Student: The target is an HTH gntR-type domain-containing protein, with this sequence: MSIDRTRAMWPQIATAITGRIKDGTYPPGSKIPSVVQLAAEFDVVNSTAQRAMEAVRAEGLTRSEAGMGTFVLTPEERDR

The starting nanobody is: QVQLVESGGGLVQPGGSLRLSCAASGFTDDLLAMGWYRQAPGKQRELVARFGILGNTEYADSVKGRFTISGDNAKNTVYLQMNSLKPEDTAVYYCNALLYSDDDDVLTENYWGQGTQVTVSS

Predicted starting complex, target first:
Amino acid sequence: MSIDRTRAMWPQIATAITGRIKDGTYPPGSKIPSVVQLAAEFDVVNSTAQRAMEAVRAEGLTRSEAGMGTFVLTPEERDR
Amino acid sequence: QVQLVESGGGLVQPGGSLRLSCAASGFTDDLLAMGWYRQAPGKQRELVARFGILGNTEYADSVKGRFTISGDNAKNTVYLQMNSLKPEDTAVYYCNALLYSDDDDVLTENYWGQGTQVTVSS
């Protein structure tokens, strides 16, 4: 993991998550790690990981389900 | 506050093309995505295309292969190239911007342009 801490960290985290979705590390329909887990992984405060997660959702790659977590969209959900 | 300035709408014949543009100004540091929605008379507003700040795109099924969204992050501007236009594409097209919010109660906020009319006459 190589995050440049002299630059904004949330876009780098969002790019990493997007890459994992695209390379299949997070398969379609699967649950991705929580904000707390991602914050711990990247050694950032929760708000930074949360912003990255919102950016990934804004890319059209995930959906959030209250009480259930964040899930990678399936091809059918992305093509709607 | 973010302000959206749209341009490029108009009247075209079926099979024609139009290019819409939308520039965001004001406070754009929290911008996550920009895109286009449309609303035809008597119908609900629907997503047409979205461009995420990381470069990913999303399209409605009805426009895939005909419309292309692109963005210039340096200018906070998105473009919608509309080719092979059909009468059913007739609608008011609204630019949309999605911003991350620092407010504890609201994670994201949508901002809307005034809309630009696209009319495809048969």

Tutor: All structures and binding outcomes here are predictions, with no experiment behind them.

Student: Numbering each chain sequentially, do isoleucine in place of the nanobody's Leu32 and tyrosine in place of Gly52 strengthen, weaken or preserve predicted binding?

Tutor: Weaken it greatly, by this estimate. In the starting design, our template, Leu32 in CDR1 rests against the target's Trp10, Glu54 and Ala55, while Gly52 in CDR2 grazes its Ala58 and Glu59. The variant has no reliable placement. Tyrosine may be too large, or isoleucine wrongly shaped.

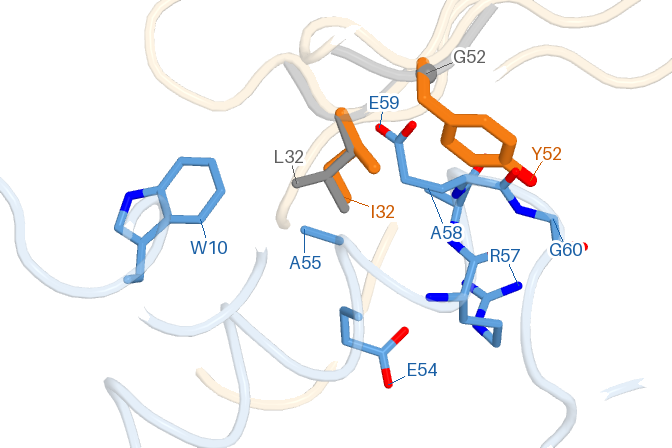
Ile32 and Tyr52 overlaid on the template's pose near target Trp10 and Glu59, with old side chains gray, new ones orange and target residues blue. Dashes in these pictures mark polar contacts in a single prediction; some don't hold up in repeat predictions, and the text doesn't count them.

Student: With lysines in place of Glu58 and Leu107, is predicted binding weaker or stronger?

Tutor: Probably neither; roughly equal, so the template stays. Glu58 in CDR2 only brushes the target's Gly60, whereas lysine hydrogen-bonds to the backbone of its Arg78 and Arg80. In CDR3, Leu107 lies against target Gln50 and Glu54, and lysine keeps only Glu54. Gain and loss may cancel.

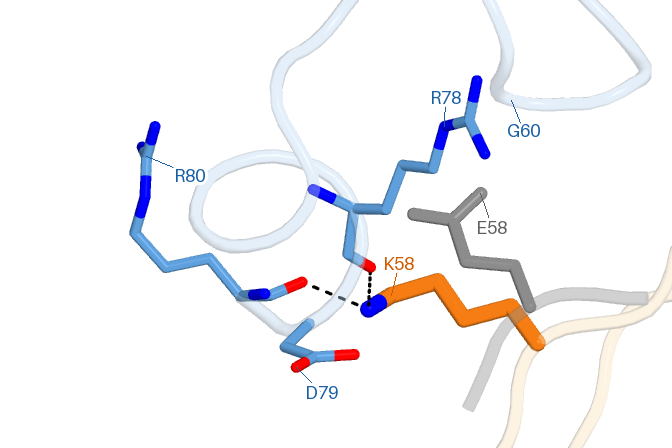
Lysine in place of Glu58, near target Arg78 and Arg80.

Student: Would phenylalanine in place of Asn56, with lysine in place of Leu107, leave modelled binding unaffected?

Tutor: No, predicted binding drops sharply, and no convincing complex forms. Asn56 in CDR2 hydrogen-bonds to the target's Lys22 and Glu59, which a phenyl ring cannot do. Since Lys107 was just tolerated, phenylalanine is the likelier cause.

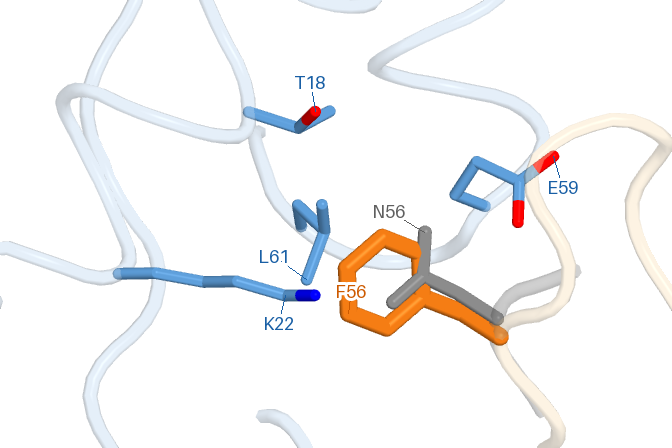
Phenylalanine in place of Asn56, near target Lys22 and Glu59.

Student: Is binding expected to rise with phenylalanines in place of Gly52 and Leu54?

Tutor: No, it falls steeply in the prediction, leaving the pose uncertain. Leu54 in CDR2 nestles against the target's Ala14 and Glu59, with a backbone hydrogen bond to the latter. Either ring could crowd the loop's approach.

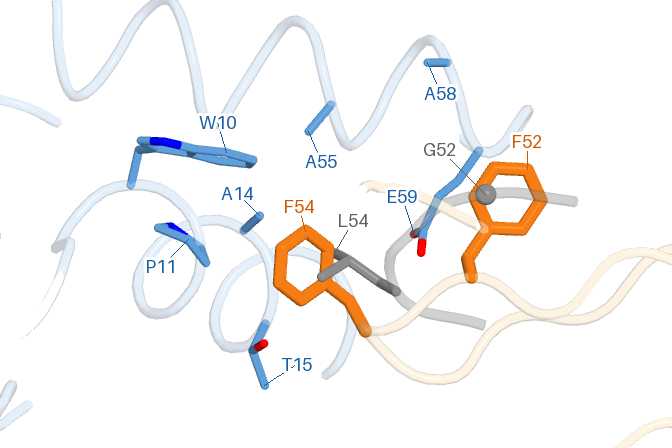
Phe52 and Phe54 near target Ala14, Ala58 and Glu59.

Student: Judge histidine in place of Gly52 with phenylalanine in place of Ile53: does computed binding drop?

Tutor: Yes, a large drop is expected, with no dependable pose. The template's Ile53 touches target Trp10, and its backbone bonds to target Glu59. Every ring tried at 52 accompanies a loss, suggesting little room, though each comes with another replacement.

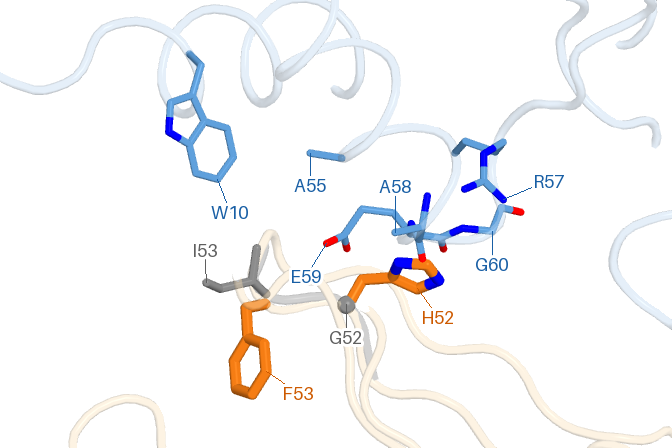
His52 and Phe53 overlaid on the template's pose near target Trp10 and Glu59.

Student: What is your estimate for tyrosine in place of Leu32 and lysine in place of Tyr100?

Tutor: Much weaker binding, by this estimate, and no settled pose. Tyr100 in CDR3 hydrogen-bonds to the target's Gln50 and lies against its Arg51 and Glu54. Lysine lacks that flat surface and brings positive charge near the arginine. Tyrosine may also overfill Leu32's place beside target Trp10.

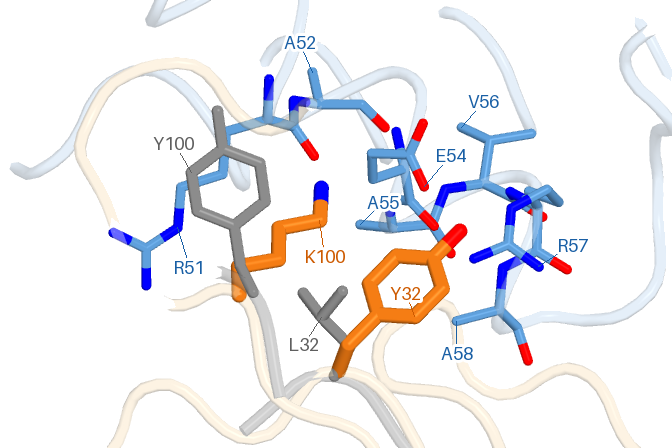
Tyr32 and Lys100 overlaid on the template's pose near target Arg51, Glu54 and Ala55.

Student: Is modelled binding weaker or stronger with isoleucine in place of Asn56 and serine in place of Leu107?

Tutor: Far weaker, most likely, with no trustworthy placement. Like phenylalanine, isoleucine cannot reproduce asparagine's side-chain bonds to target Lys22 and Glu59. Serine also removes much of the surface that met target Gln50 and Glu54, so both could contribute.

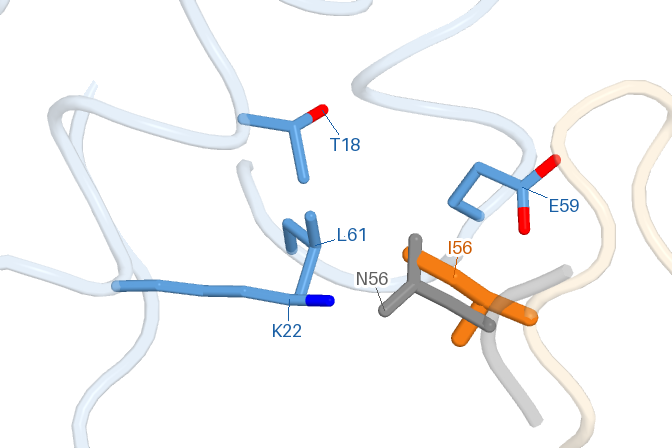
Isoleucine in place of Asn56, near target Lys22 and Glu59.

Student: Is predicted binding unaffected by asparagine in place of Glu58 and glycine in place of Leu107?

Tutor: Yes, essentially unaffected in the model, and the template stays. Asn58 gains a hydrogen bond to the backbone of target Glu59. Gly107 makes no lasting contact, and the nanobody's Asp29 loses its backbone bond to target Arg51. Leu107 seems dispensable here, which points toward position 56 in the previous step.

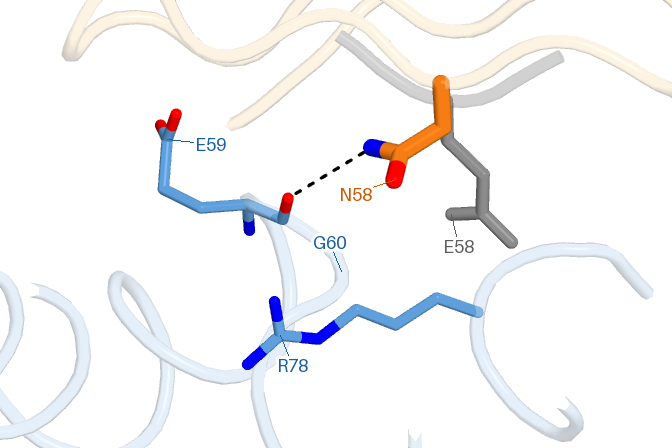
Asparagine in place of Glu58, near target Glu59 and Gly60.

Student: Does computed binding rise with lysine in place of Tyr100 and alanine in place of Leu107?

Tutor: No, it is predicted to fall a long way, without a credible pose. Both original residues meet the target's Gln50 and Glu54. Because position 107 can tolerate even glycine, losing the tyrosine is the stronger suspect.

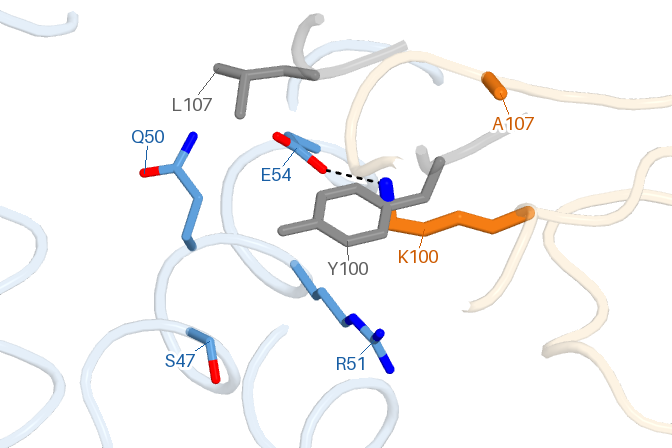
Lys100 and Ala107 near target Gln50, Arg51 and Glu54.

Student: Is binding expected to drop with tyrosine in place of Asp29 and serine in place of Arg50?

Tutor: Yes, it drops heavily in the prediction, and the placement becomes unreliable. Asp29 in CDR1 bonds to target Arg51 through the backbone, and Arg50 in CDR2 just skims target Ala58. These modest contacts don't explain so large a loss.

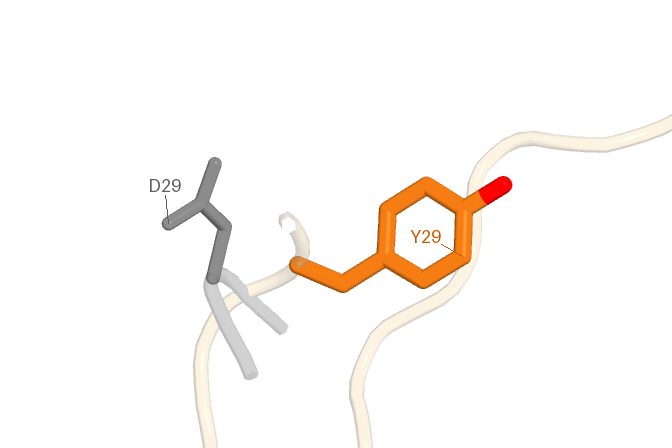
Tyrosine in place of Asp29, overlaid on the template's pose, with no target residue close enough to draw.

Student: Do lysine in place of Asp29 and alanine in place of Gly55 strengthen, weaken or preserve predicted binding?

Tutor: Weaken it severely, by this estimate, with no clear pose. Gly55 in CDR2 makes a backbone bond to target Glu59, and glycine may permit a turn that other residues strain. Lys29 also reverses a charge near target Arg51.

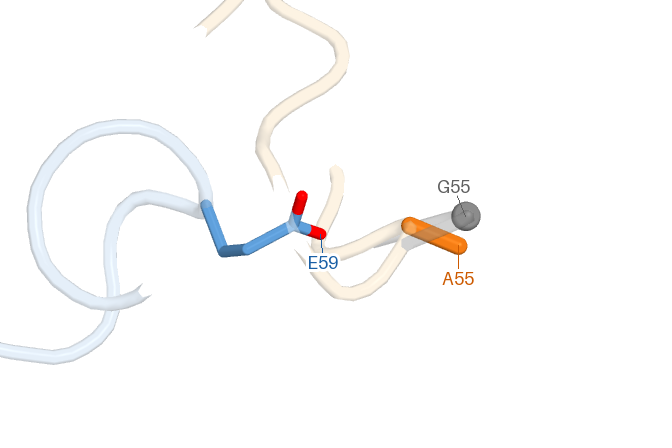
Alanine in place of Gly55, overlaid on the template's pose beside target Glu59.

Student: Would phenylalanine in place of Leu98 and isoleucine in place of Leu107 make predicted binding weaker or stronger?

Tutor: Weaker, most likely, though less drastically, and again the pose is uncertain. Leu98 in CDR3 lightly touches target Ala58, where a ring may not fit. Isoleucine could also sit differently against target Gln50 and Glu54.

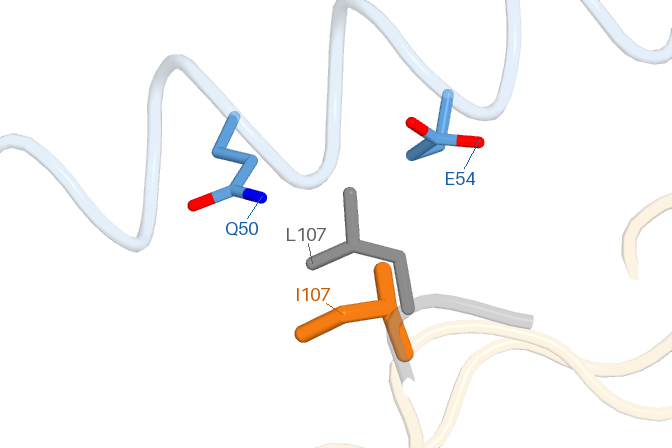
Isoleucine in place of Leu107, near target Gln50 and Glu54.

Student: Would lysine in place of Glu58 and glutamine in place of Val106 leave modelled binding unaffected?

Tutor: No, predicted binding rises, and this becomes the template. Lys58 again reaches the backbone of target Arg78 and Arg80; its amino group can donate hydrogen bonds to carbonyls, as glutamate cannot. Neither residue at 106 in CDR3 holds a steady contact. Lysine offers the visible gain, but its earlier pairing was neutral, so glutamine may matter too.

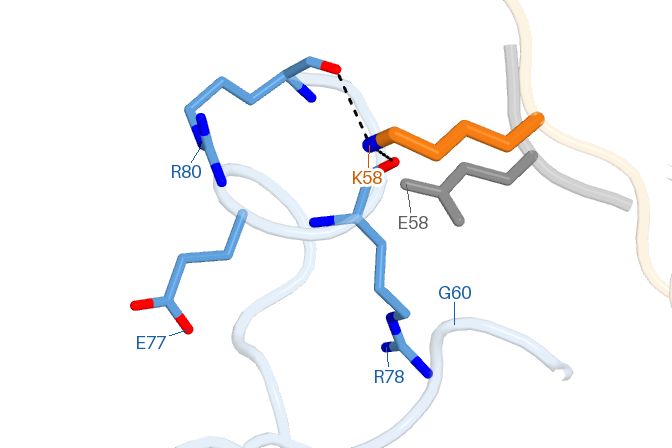
Lysine in place of Glu58, near target Arg78 and Arg80.

Student: Is binding expected to rise with tryptophan in place of Asp30 and asparagine in place of Gly52?

Tutor: No, it falls far below the template in the model, with no secure pose. Tryptophan removes Asp30's salt bridge to target Arg51 and adds bulk to CDR1. Asparagine again puts a side chain at 52, close to target Glu59. Either could be responsible.

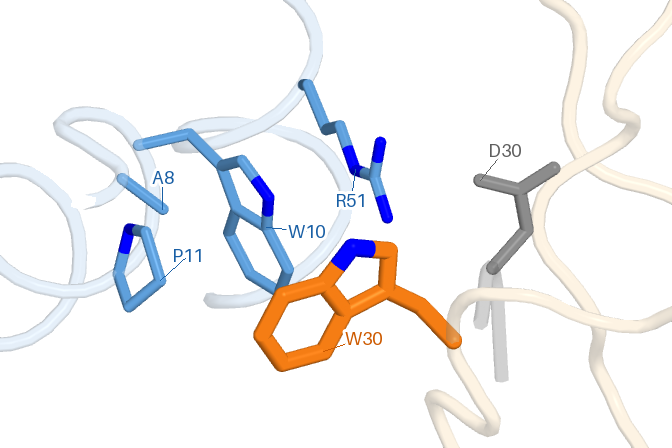
Tryptophan in place of Asp30, overlaid on the template's pose near target Trp10 and Arg51.

Student: Judge serine in place of Asp104 with lysine in place of Leu107: does computed binding drop?

Tutor: No, it is expected to climb, and both replacements join the template. Lys107 keeps leucine's contacts with target Gln50 and Glu54, while position 104 in CDR3 has no steady contact before or after. The contacts don't explain the gain. A more positive loop might suit that glutamate, though no salt bridge appears and Lys107 brought no net gain earlier.

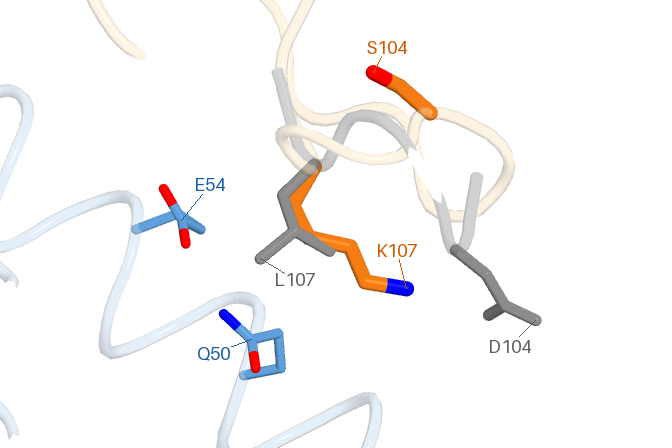
Ser104 and Lys107, with target Gln50 and Glu54.

Student: What is your estimate for glutamine in place of Asp30 and aspartate in place of Ser101?

Tutor: They strengthen binding, by this estimate, and both carry forward. Gln30 trades the salt bridge for a glancing touch on target Arg51, position 101 in CDR3 still has no steady contact, and the nanobody's Ile53 loses contact with target Trp10. None of that accounts for the improvement, but the salt bridge appears dispensable, so its loss alone may not explain the Trp30 variant.

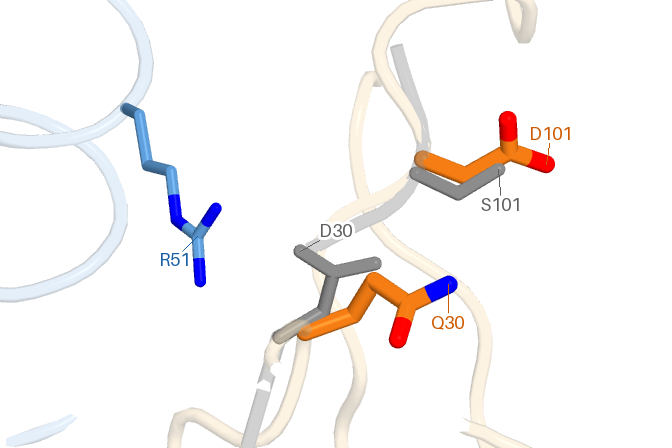
Gln30 and Asp101, with target Arg51.

Student: Is predicted binding weaker or stronger with threonine in place of Gly55 and tyrosine in place of Lys58?

Tutor: Much weaker, most likely. Thr55 retains the backbone bond to target Glu59, but Tyr58 merely leans on target Arg80, giving up lysine's bonds to the Arg78 and Arg80 backbone. That loss may contribute, as may strain from a branched residue at 55.

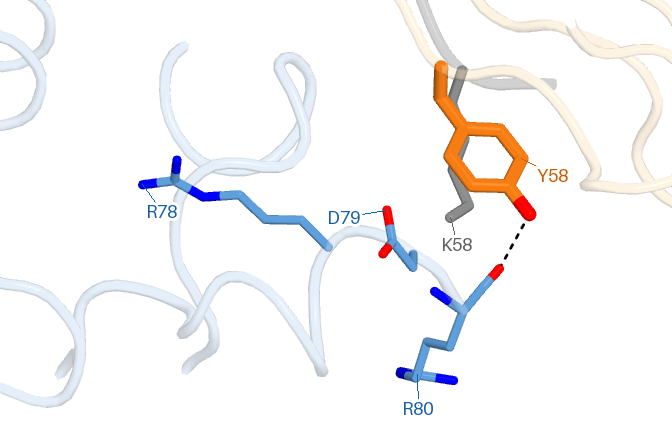
Tyrosine in place of Lys58, near target Arg78 and Arg80.

Student: Which design is best overall?

Tutor: The template with Gln30, Lys58, Asp101, Ser104, Gln106 and Lys107. It is predicted to bind far better than the start, with moderate confidence in the interface: QVQLVESGGGLVQPGGSLRLSCAASGFTDQLLAMGWYRQAPGKQRELVARFGILGNTKYADSVKGRFTISGDNAKNTVYLQMNSLKPEDTAVYYCNALLYDDDSDQKTENYWGQGTQVTVSS

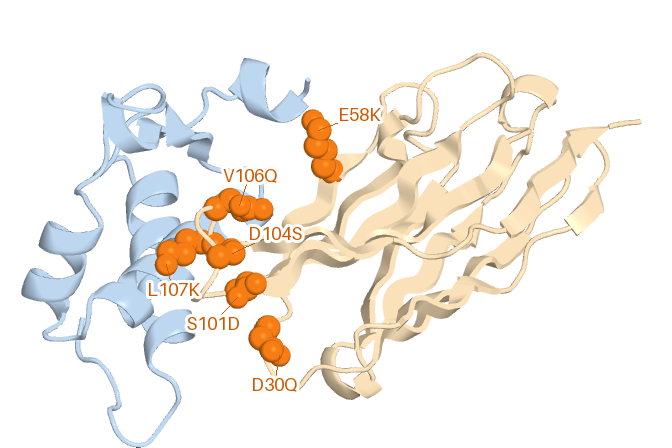
The final complex, with the target pale blue, the nanobody pale orange and side chains that differ from the start as orange spheres.

Student: What does this target want from a binder?

Tutor: The predictions favor a CDR2 whose residues 53 to 56 make backbone hydrogen bonds to target Glu59, with glycine at 52 and 55, leucine at 54 and polar asparagine at 56. At 58 they favor lysine, which reaches the backbone of target Arg78 and Arg80.

They also favor Leu32 against the target's Trp10, Glu54 and Ala55, Leu98 against its Ala58, and aromatic Tyr100 across its Gln50, Arg51 and Glu54. The nanobody's Asp29 bonds to target Arg51, and its Lys107 and Thr108 meet target Glu54, although 107 is fairly forgiving.

They disfavor added bulk at 52 to 55, hydrophobic residues at 56 and lysine at 100. Every replacement came in a pair, so these single-position preferences remain inferences.